Designing a minibinder against a Spo0E-like sporulation regulatory protein

The target, a Spo0E-like protein from Hydrogenispora ethanolica: MRHRKSTIQPTASNPIDILKQEIAASRRILHDLWNAHGAGDPAVVAASVELDCLINQYHRLKGERADRPDYRELSE

The starting binder, 87 residues long: QEEEELLRIIEELEEFIEFIEENGNDKGNLSEEDREFFKKMLKAAEDMKEEMMKNKKSPSSKKIKSFITAFRAYLKYLKLLIDMEQD

Predicted complex (target, then binder):
Amino acid sequence: MRHRKSTIQPTASNPIDILKQEIAASRRILHDLWNAHGAGDPAVVAASVELDCLINQYHRLKGERADRPDYRELSE
Amino acid sequence: QEEEELLRIIEELEEFIEFIEENGNDKGNLSEEDREFFKKMLKAAEDMKEEMMKNKKSPSSKKIKSFITAFRAYLKYLKLLIDMEQD
């Protein structure tokens, strides 16, 4: 989705909050796929890799600003 | 060597479940959904271990790696939940 709905400003979430939401969504997807297909299914593996990536990204952001509430996520 | 890694993961799973059951009732509240899913992962790992013991050939190395990948990602998520604690 490349469309920015510039007419819509969501209640702004910082990058940490967005990542938390993505992690929770990714975990739910993993649960659903595992329940449907079981371990070893390629879809389960893909969801696991994505969850791992998001968590790594979360740790990087937290590590860079653990003592500051404001982030400069826009600079990247 | 994947056999050994799977056995280590099963040990980690059992230790973590024991820890959660001892402490999760009071602190670090995991959702029931997460607890049930973690138990499903343990059951799947034990089933895979039994298949490996029955088969002289190890089961598909890809299947074992897929399970390890899912387990590690989920364990990392659980540790994150404990670390976040209402951030």

Every structure and binding outcome here came from computational prediction, and nothing was measured.

The site was mostly helical, and the starting binder met it with its second and third helices. Helix 2 lay against target R27, H31, W34 and N35. Helix 3 ran from the loop at target A39 and G40, past S48 and D52, to I23, I55 and Y58. Each candidate was made from the best design so far, the incumbent, and compared with it. All mutations were in the binder.

Candidate 1 carried F37S and T69Y. F37 had rested against target H31 and W34, while T69 only grazed target S48 and V49. Following these mutations, the binder was predicted to bind less tightly, and the starting design stayed. S37 kept target H31 and hydrogen-bonded to R27 but left W34, and Y69 gained nothing. A small polar group was probably a poor substitute for a ring beside tryptophan, though the two changes were not separated.

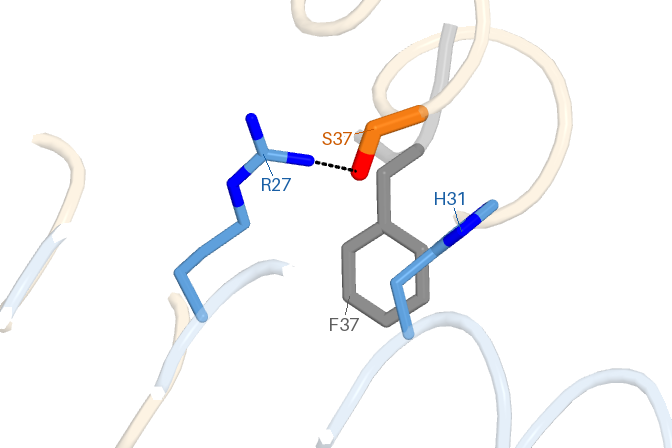
F37S near target R27 and H31, with the old binder laid onto the new pose, the old side chain gray, the new one orange and target residues blue. The close-ups each come from a single predicted structure, whose polar contacts are dashed; the text counts only contacts that most of the models share.

Candidate 2 combined A44G, A73G and D87L. A44 had brushed target W34, A73 had sat against target S48, and D87 had formed a salt bridge with target K62. Against the incumbent, this variant was the weaker predicted binder and was dropped. G44 and L87 made no lasting contact, and G73 only skimmed the target. Glycine removes a methyl group and loosens helices, so either glycine could have hurt, as could the lost charge pair.

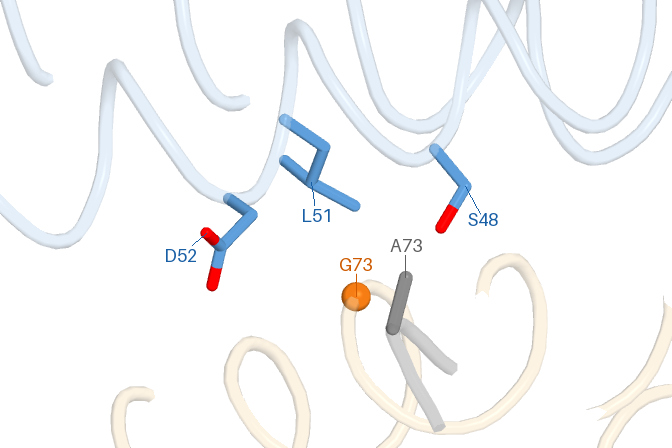
A73G with target S48, L51 and D52.

Candidate 3 brought I17D and M84I. I17, in helix 1, had been clear of the target, and M84 had leaned on target K20 and Y58. The computed change in binding was an increase, and both mutations were carried forward. D17 stayed out of the interface, and I84 held target Y58. Elsewhere, binder F71 replaced F67 against target W34, and binder Y74 reached target L30. Subtle repacking may have helped, but the contacts offered no clear explanation.

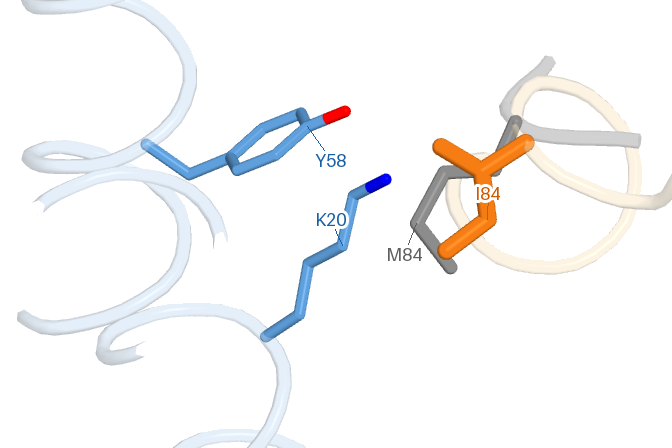
M84I with target K20 and Y58.

Candidate 4 introduced N25D, A70P and D83E. A70 had touched target W34, and the other two had no regular partner. So altered, the binder was expected to bind more readily, and it became the incumbent. P70 settled against target V44 and S48, E83 hydrogen-bonded to target H59, and D25 remained free. Binder T69 also met target V45. Proline's compact ring may have suited the valine surface, and glutamate reaches farther than aspartate, but neither could be credited alone.

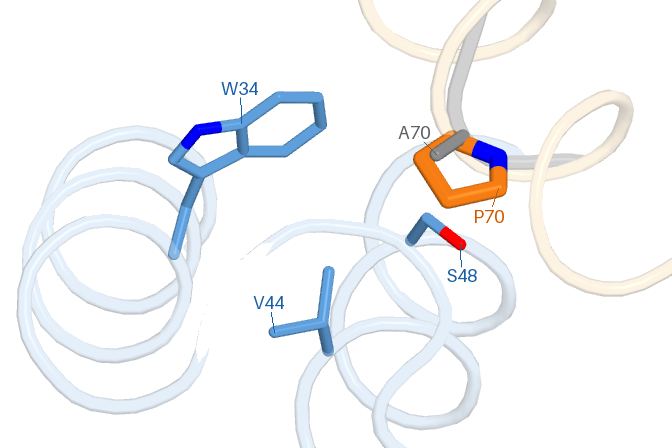
A70P with target W34, V44 and S48.

Candidate 5 tried E51A, S66R and K76R. E51 had been outside the interface, and S66 had lain against target G40. K76 had a salt bridge to target D52, a hydrogen bond to N56 and contact with I55. Under these mutations, predicted binding was worse, so none was kept. R76 preserved the lysine's interactions, and A51 touched nothing. R66 moved to target V45, while binder T69 lost that valine and binder F67 lost target G40. That rearrangement was a possible cause, though only a tentative one.

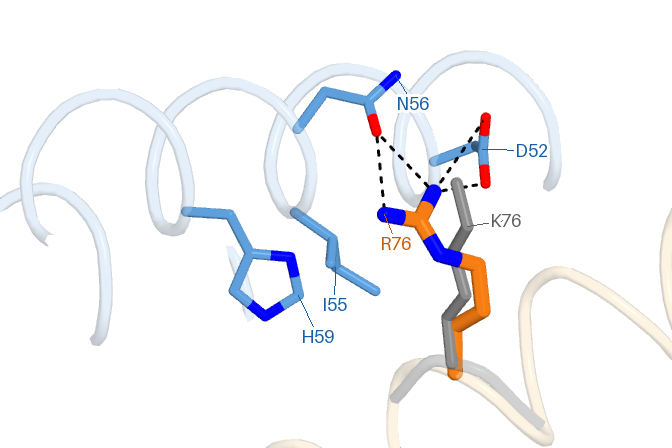
K76R with target D52, I55, N56 and H59.

Candidate 6 carried D34Y, A44V and D87Q. D34 and D87 had formed salt bridges with target R27 and K62 respectively, and A44 had rested on target W34. The binder bearing these mutations underperformed the incumbent in the prediction. Y34 and Q87 hydrogen-bonded to their old partners, and V44 kept the tryptophan. However, binder K40 and Y77 lost their hydrogen bonds to target N35 and R27. Trading charge pairs for neutral bonds plausibly cost something.

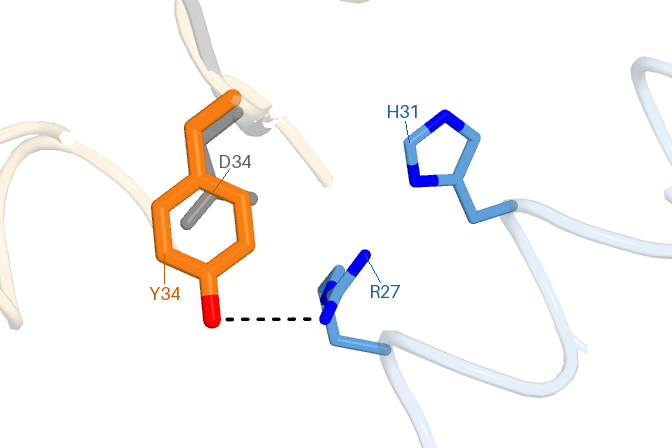
D34Y with target R27 and H31.

Candidate 7 paired F37M with Y77E. F37 had covered target H31 and W34, while Y77 had lain against target I23, R27 and L51 and hydrogen-bonded to the arginine. After these mutations, the binder was modelled as binding far less tightly. M37 kept both partners. E77 gained a salt bridge with target R27 but let go of I23. The likelier culprit was a carboxylate placed in hydrophobic surroundings, where shedding water is costly, although losing the ring at 37 may have contributed.

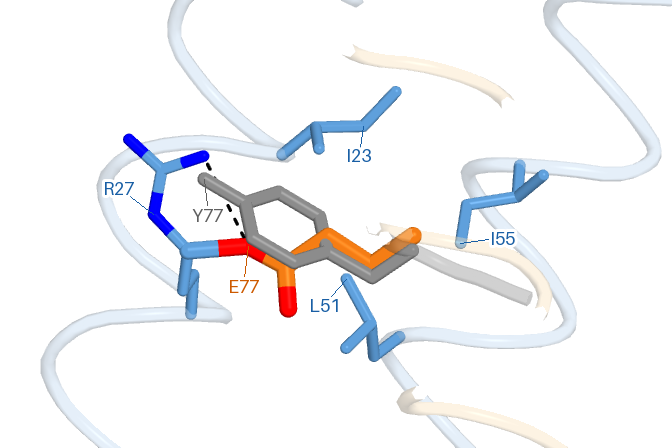
Y77E with target I23, R27, L51 and I55.

Candidate 8 combined A44K, F71K and D87N. A44 and F71 had both touched target W34, and D87 had paired with target K62. Set beside the incumbent, the variant was predicted to bind more weakly. K71 still reached the tryptophan, but K44 and N87 had no stable partners. Binder S66 and F67 also slipped from target G40 and A39. Putting charges around a nonpolar patch probably unsettled this end of the interface.

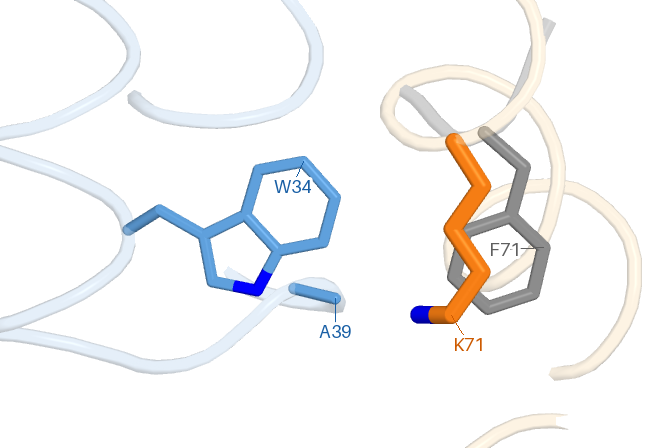
F71K with target W34 and A39.

Candidate 9 brought S66R, P70V and F71M. S66 had contacted target G40, P70 target V44 and S48, and F71 target W34. The computed change in binding was essentially nil, and the incumbent stayed. V70 kept the proline's partners and added target W34 and V45. R66 again went to target V45, and M71 drifted free as binder F67 took up the tryptophan. Gains and losses may have cancelled, and proline was apparently not essential at 70.

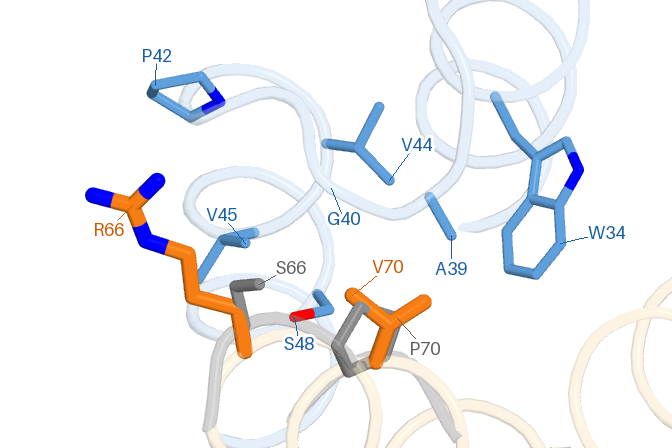
P70V and S66R with target W34, G40, V44, V45 and S48.

Candidate 10 introduced P70M, K76F and Y77F. P70 had sat against target V44 and S48, K76 had engaged target D52, I55 and N56, and Y77 had joined target I23, R27 and L51. With these mutations, the binder was expected to bind much less readily. M70 spread across target W34, A39, G40, V44 and V45, but F76 hardly reached the target. F77 kept its packing without the hydrogen bond to the arginine. The polar links lost at 76 and 77 were likely causes, though the longer methionine may also have crowded its neighbours.

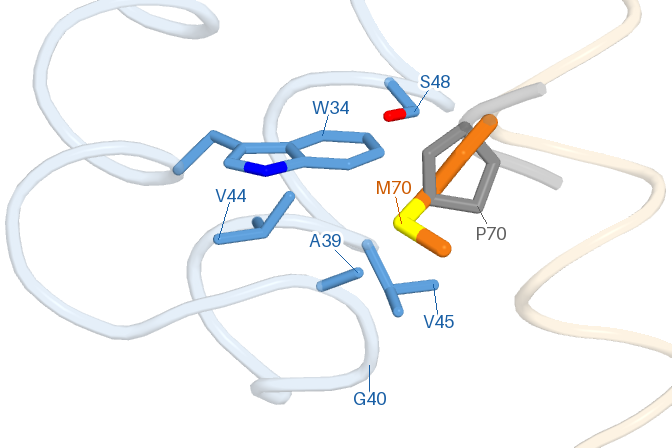
P70M with target W34, A39, G40, V44, V45 and S48.

Candidate 11 made the single mutation T69P, at a threonine that had touched target V45. Under T69P, predicted binding was about the same, and it was not adopted. P69 kept that contact, while binder P70 added target W34 and binder A73 added target L51 and D52. The threonine hydroxyl seemed dispensable, and the extra contacts brought no evident benefit.

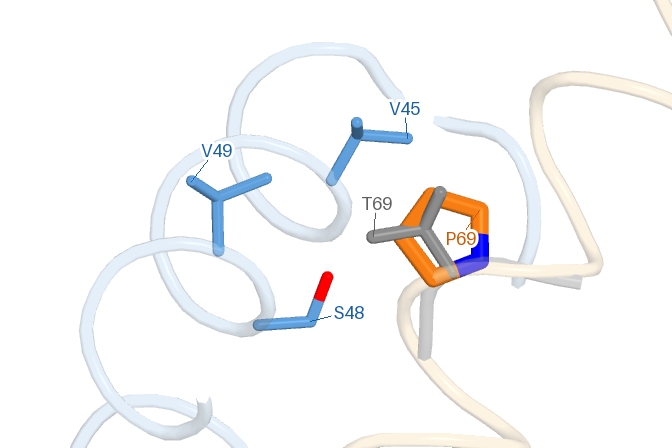
T69P with target V45, S48 and V49.

Candidate 12 changed only K79, a helix 3 residue with no persistent target contact, to give K79I. The binder bearing it outperformed the incumbent in the prediction and took its place. I79 met Y71, near the target's C-terminus. Helix 1 joined in, with binder F16 and F19 against the same tyrosine and binder E15 in a salt bridge with target R72. Binder E83 gave up its bond to target H59. Replacing a charge with a branched hydrocarbon apparently completed a nonpolar seat for the target's tail.

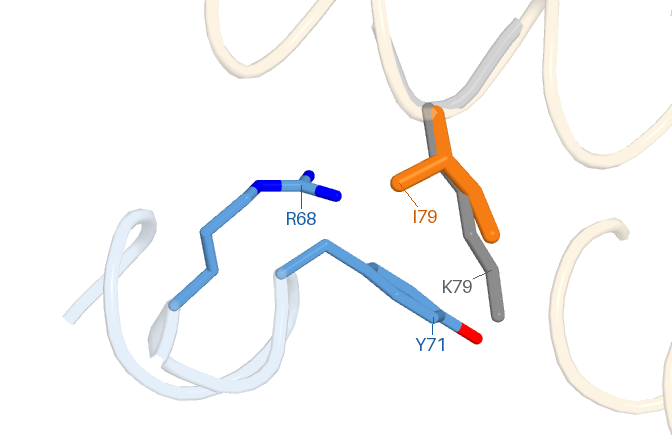
K79I with target R68 and Y71, the old binder laid onto the new pose.

Candidate 13 tried F67T, T69P and F71M. F67 had covered target A39 and G40, T69 had touched target V45 and S48, and F71 had only grazed target W34. Following these mutations, the binder was predicted to hold the target less tightly. T67 lost the loop, P69 just brushed target S48, and M71 lay against the tryptophan. Since T69P and F71M had each appeared in a neutral candidate, suspicion fell on F67T, which removed a broad ring from a flat patch.

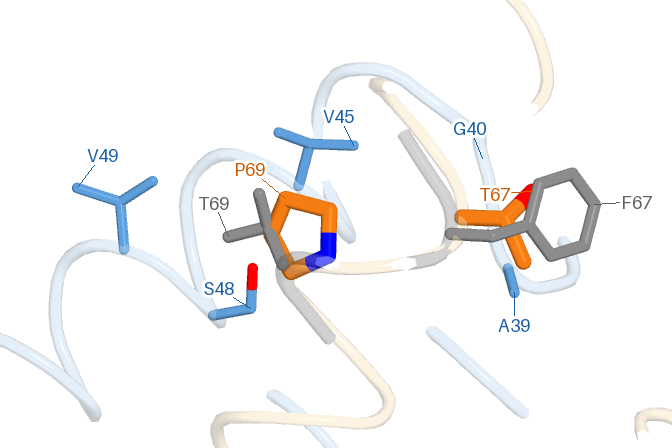
T69P and F67T with target A39, G40, V45, S48 and V49.

Candidate 14 carried E14K, I20V and Y74L. E14 and I20 had been away from the target, while Y74 had lain against target R27, L30 and H31 and hydrogen-bonded to the histidine. This variant came out a weaker predicted binder than the incumbent. K14 and V20 stayed uninvolved. L74 touched target L30 and W34 but lost the arginine and histidine. Leucine's shorter reach and lack of a hydroxyl offered an explanation, though the helix 1 changes could have mattered too.

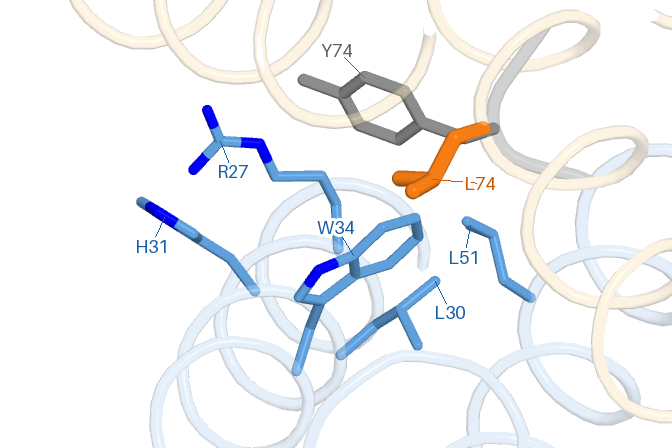
Y74L with target R27, L30, H31, W34 and L51.

Candidate 15 took Y74L alone, again replacing the tyrosine that spanned target R27, L30 and H31. The computed change in binding was a decrease. This time L74 held no consistent contact, and binder K40 and A44 lost target N35 and W34. This mutation was therefore enough to lower predicted binding, presumably because the site suited a polar-tipped ring that could both pack and hydrogen-bond.

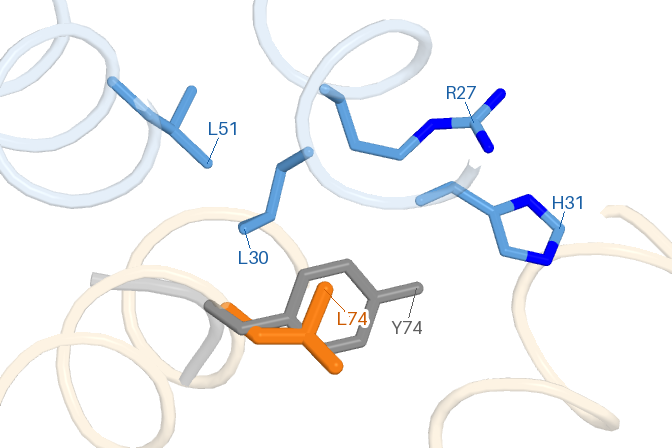
Y74L with target R27, L30, H31 and L51.

Candidate 16 combined F37T, S66R and I82V. F37 had rested against target H31 and W34, S66 had touched target G40, and I82 had no partner on the target. Thus changed, the binder was expected to bind far less readily. T37 hydrogen-bonded to target H31 and N35 but abandoned W34, and binder Y74 lost its own bond to the histidine. R66 shifted to target V45, and V82 made no contact. As with serine at 37, new hydrogen bonds seemed poor payment for the ring, though the other mutations may have deepened the loss.

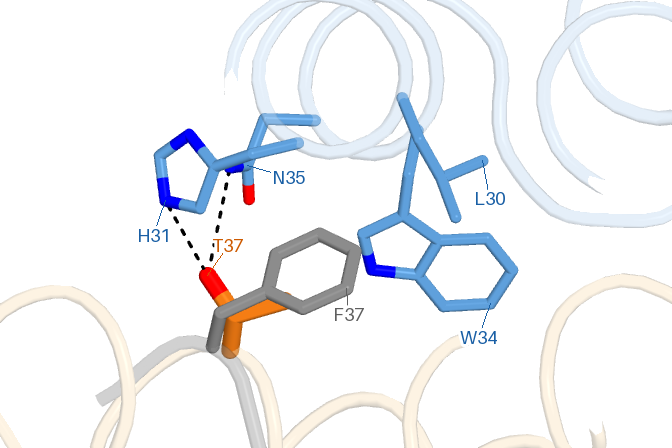
F37T with target L30, H31, W34 and N35.

Candidate 17 paired I10K with F67T. I10 had been off the interface, and F67 had covered target A39 and G40. Under this pair, modelled binding was worse. K10 found no partner, and T67 only skimmed the loop. This reinforced the case for a large side chain at 67, although a lysine replacing a hydrophobic residue could also have disturbed the binder's fold.

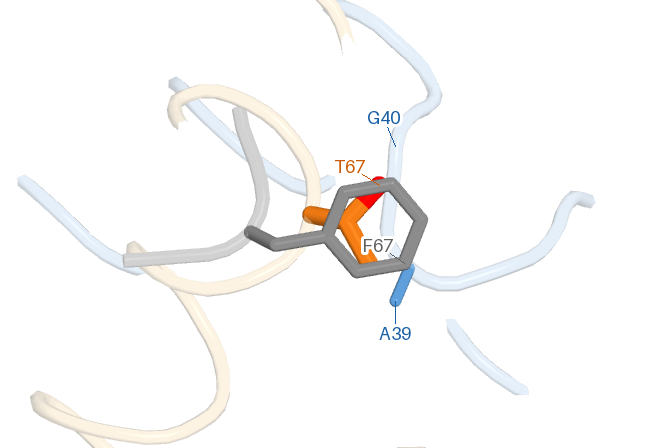
F67T with target A39 and G40.

Candidate 18 brought E14K and M53K, neither at a residue in regular contact with the target. The binder bearing them fell below the incumbent in predicted binding. Neither lysine reached the target, yet binder T69 lost target S48 and binder A73 lost target D52. The contacts did not really explain the result. Added positive charge facing an arginine-rich target was one possibility.

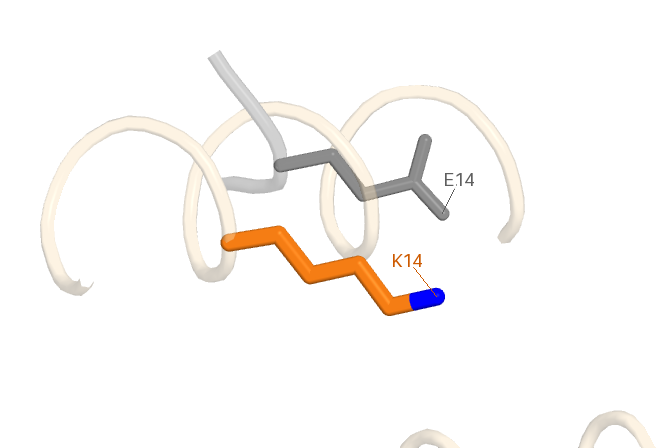
E14K, with no target residue close enough to be drawn.

Candidate 19 introduced A44G, L80P and I82V. A44 had touched target W34, L80 had nestled against target I23 and Y58, and I82 had been clear of the target. Following these mutations, the binder was predicted to bind far less tightly. G44 and V82 made no contact, and P80 only grazed target H59. Binder E15, F16 and F19 lost their hold on target Y71 and R72. A proline this far into helix 3 probably distorted it, besides removing the leucine's packing, but it was not tested alone.

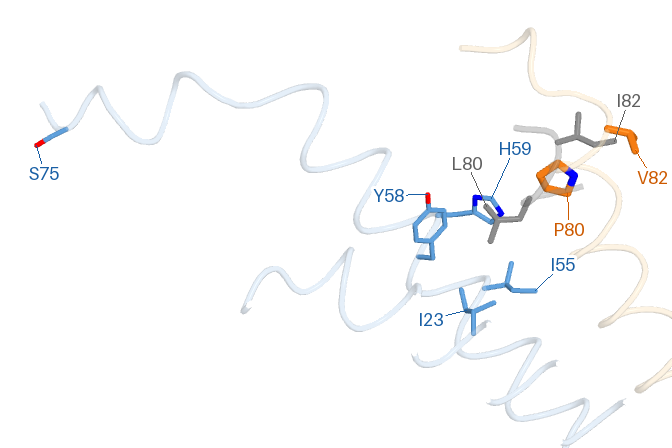
L80P and I82V with target I23, I55, Y58, H59 and S75.

The best design overall was candidate 12: QEEEELLRIIEELEEFDEFIEENGDDKGNLSEEDREFFKKMLKAAEDMKEEMMKNKKSPSSKKIKSFITPFRAYLKYLILLIEIEQD

It carried I17D, N25D, A70P, K79I, D83E and M84I. Its predicted binding was far better than that of the start, and its interface was modelled with confidence.

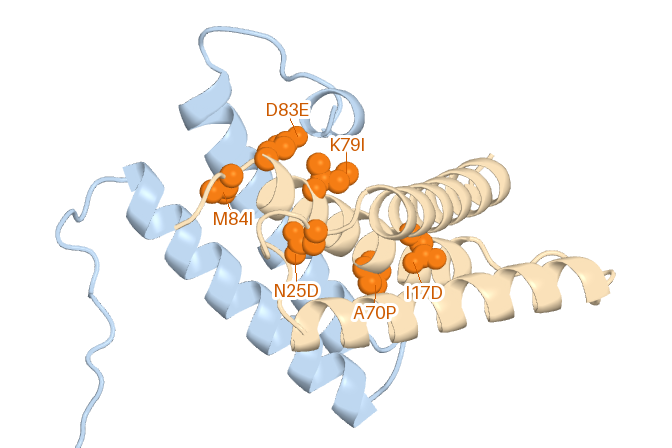
The final complex, with the target pale blue, the binder pale orange and side chains that differ from the start as orange spheres.

The predictions favored an aromatic core with polar anchors. Binder F37 covered target H31 and W34, and binder F67 covered target A39 and G40. Tyrosines at binder 74 and 77 combined packing with hydrogen bonds to target H31 and R27. Binder D34 supplied an acid for target R27, and binder K76 a base for target D52. Small residues fitted at binder 44 and 73, a compact proline or valine at 70, and aliphatic ones at 80 and 84, against target Y58. The clearest single gain came from a hydrophobic residue at binder 79, which joined F16 and F19 around target Y71, flanked by binder E15 and E83 pairing with target R72 and R68.

The predictions disfavored leucine at binder 74. Less certainly, because the mutations came in groups, they disfavored small polar residues at 37 and 67, an acid at 77, loss of the positive charge at 76, lysines beside target W34, glycine in the contacting helices and proline at 80.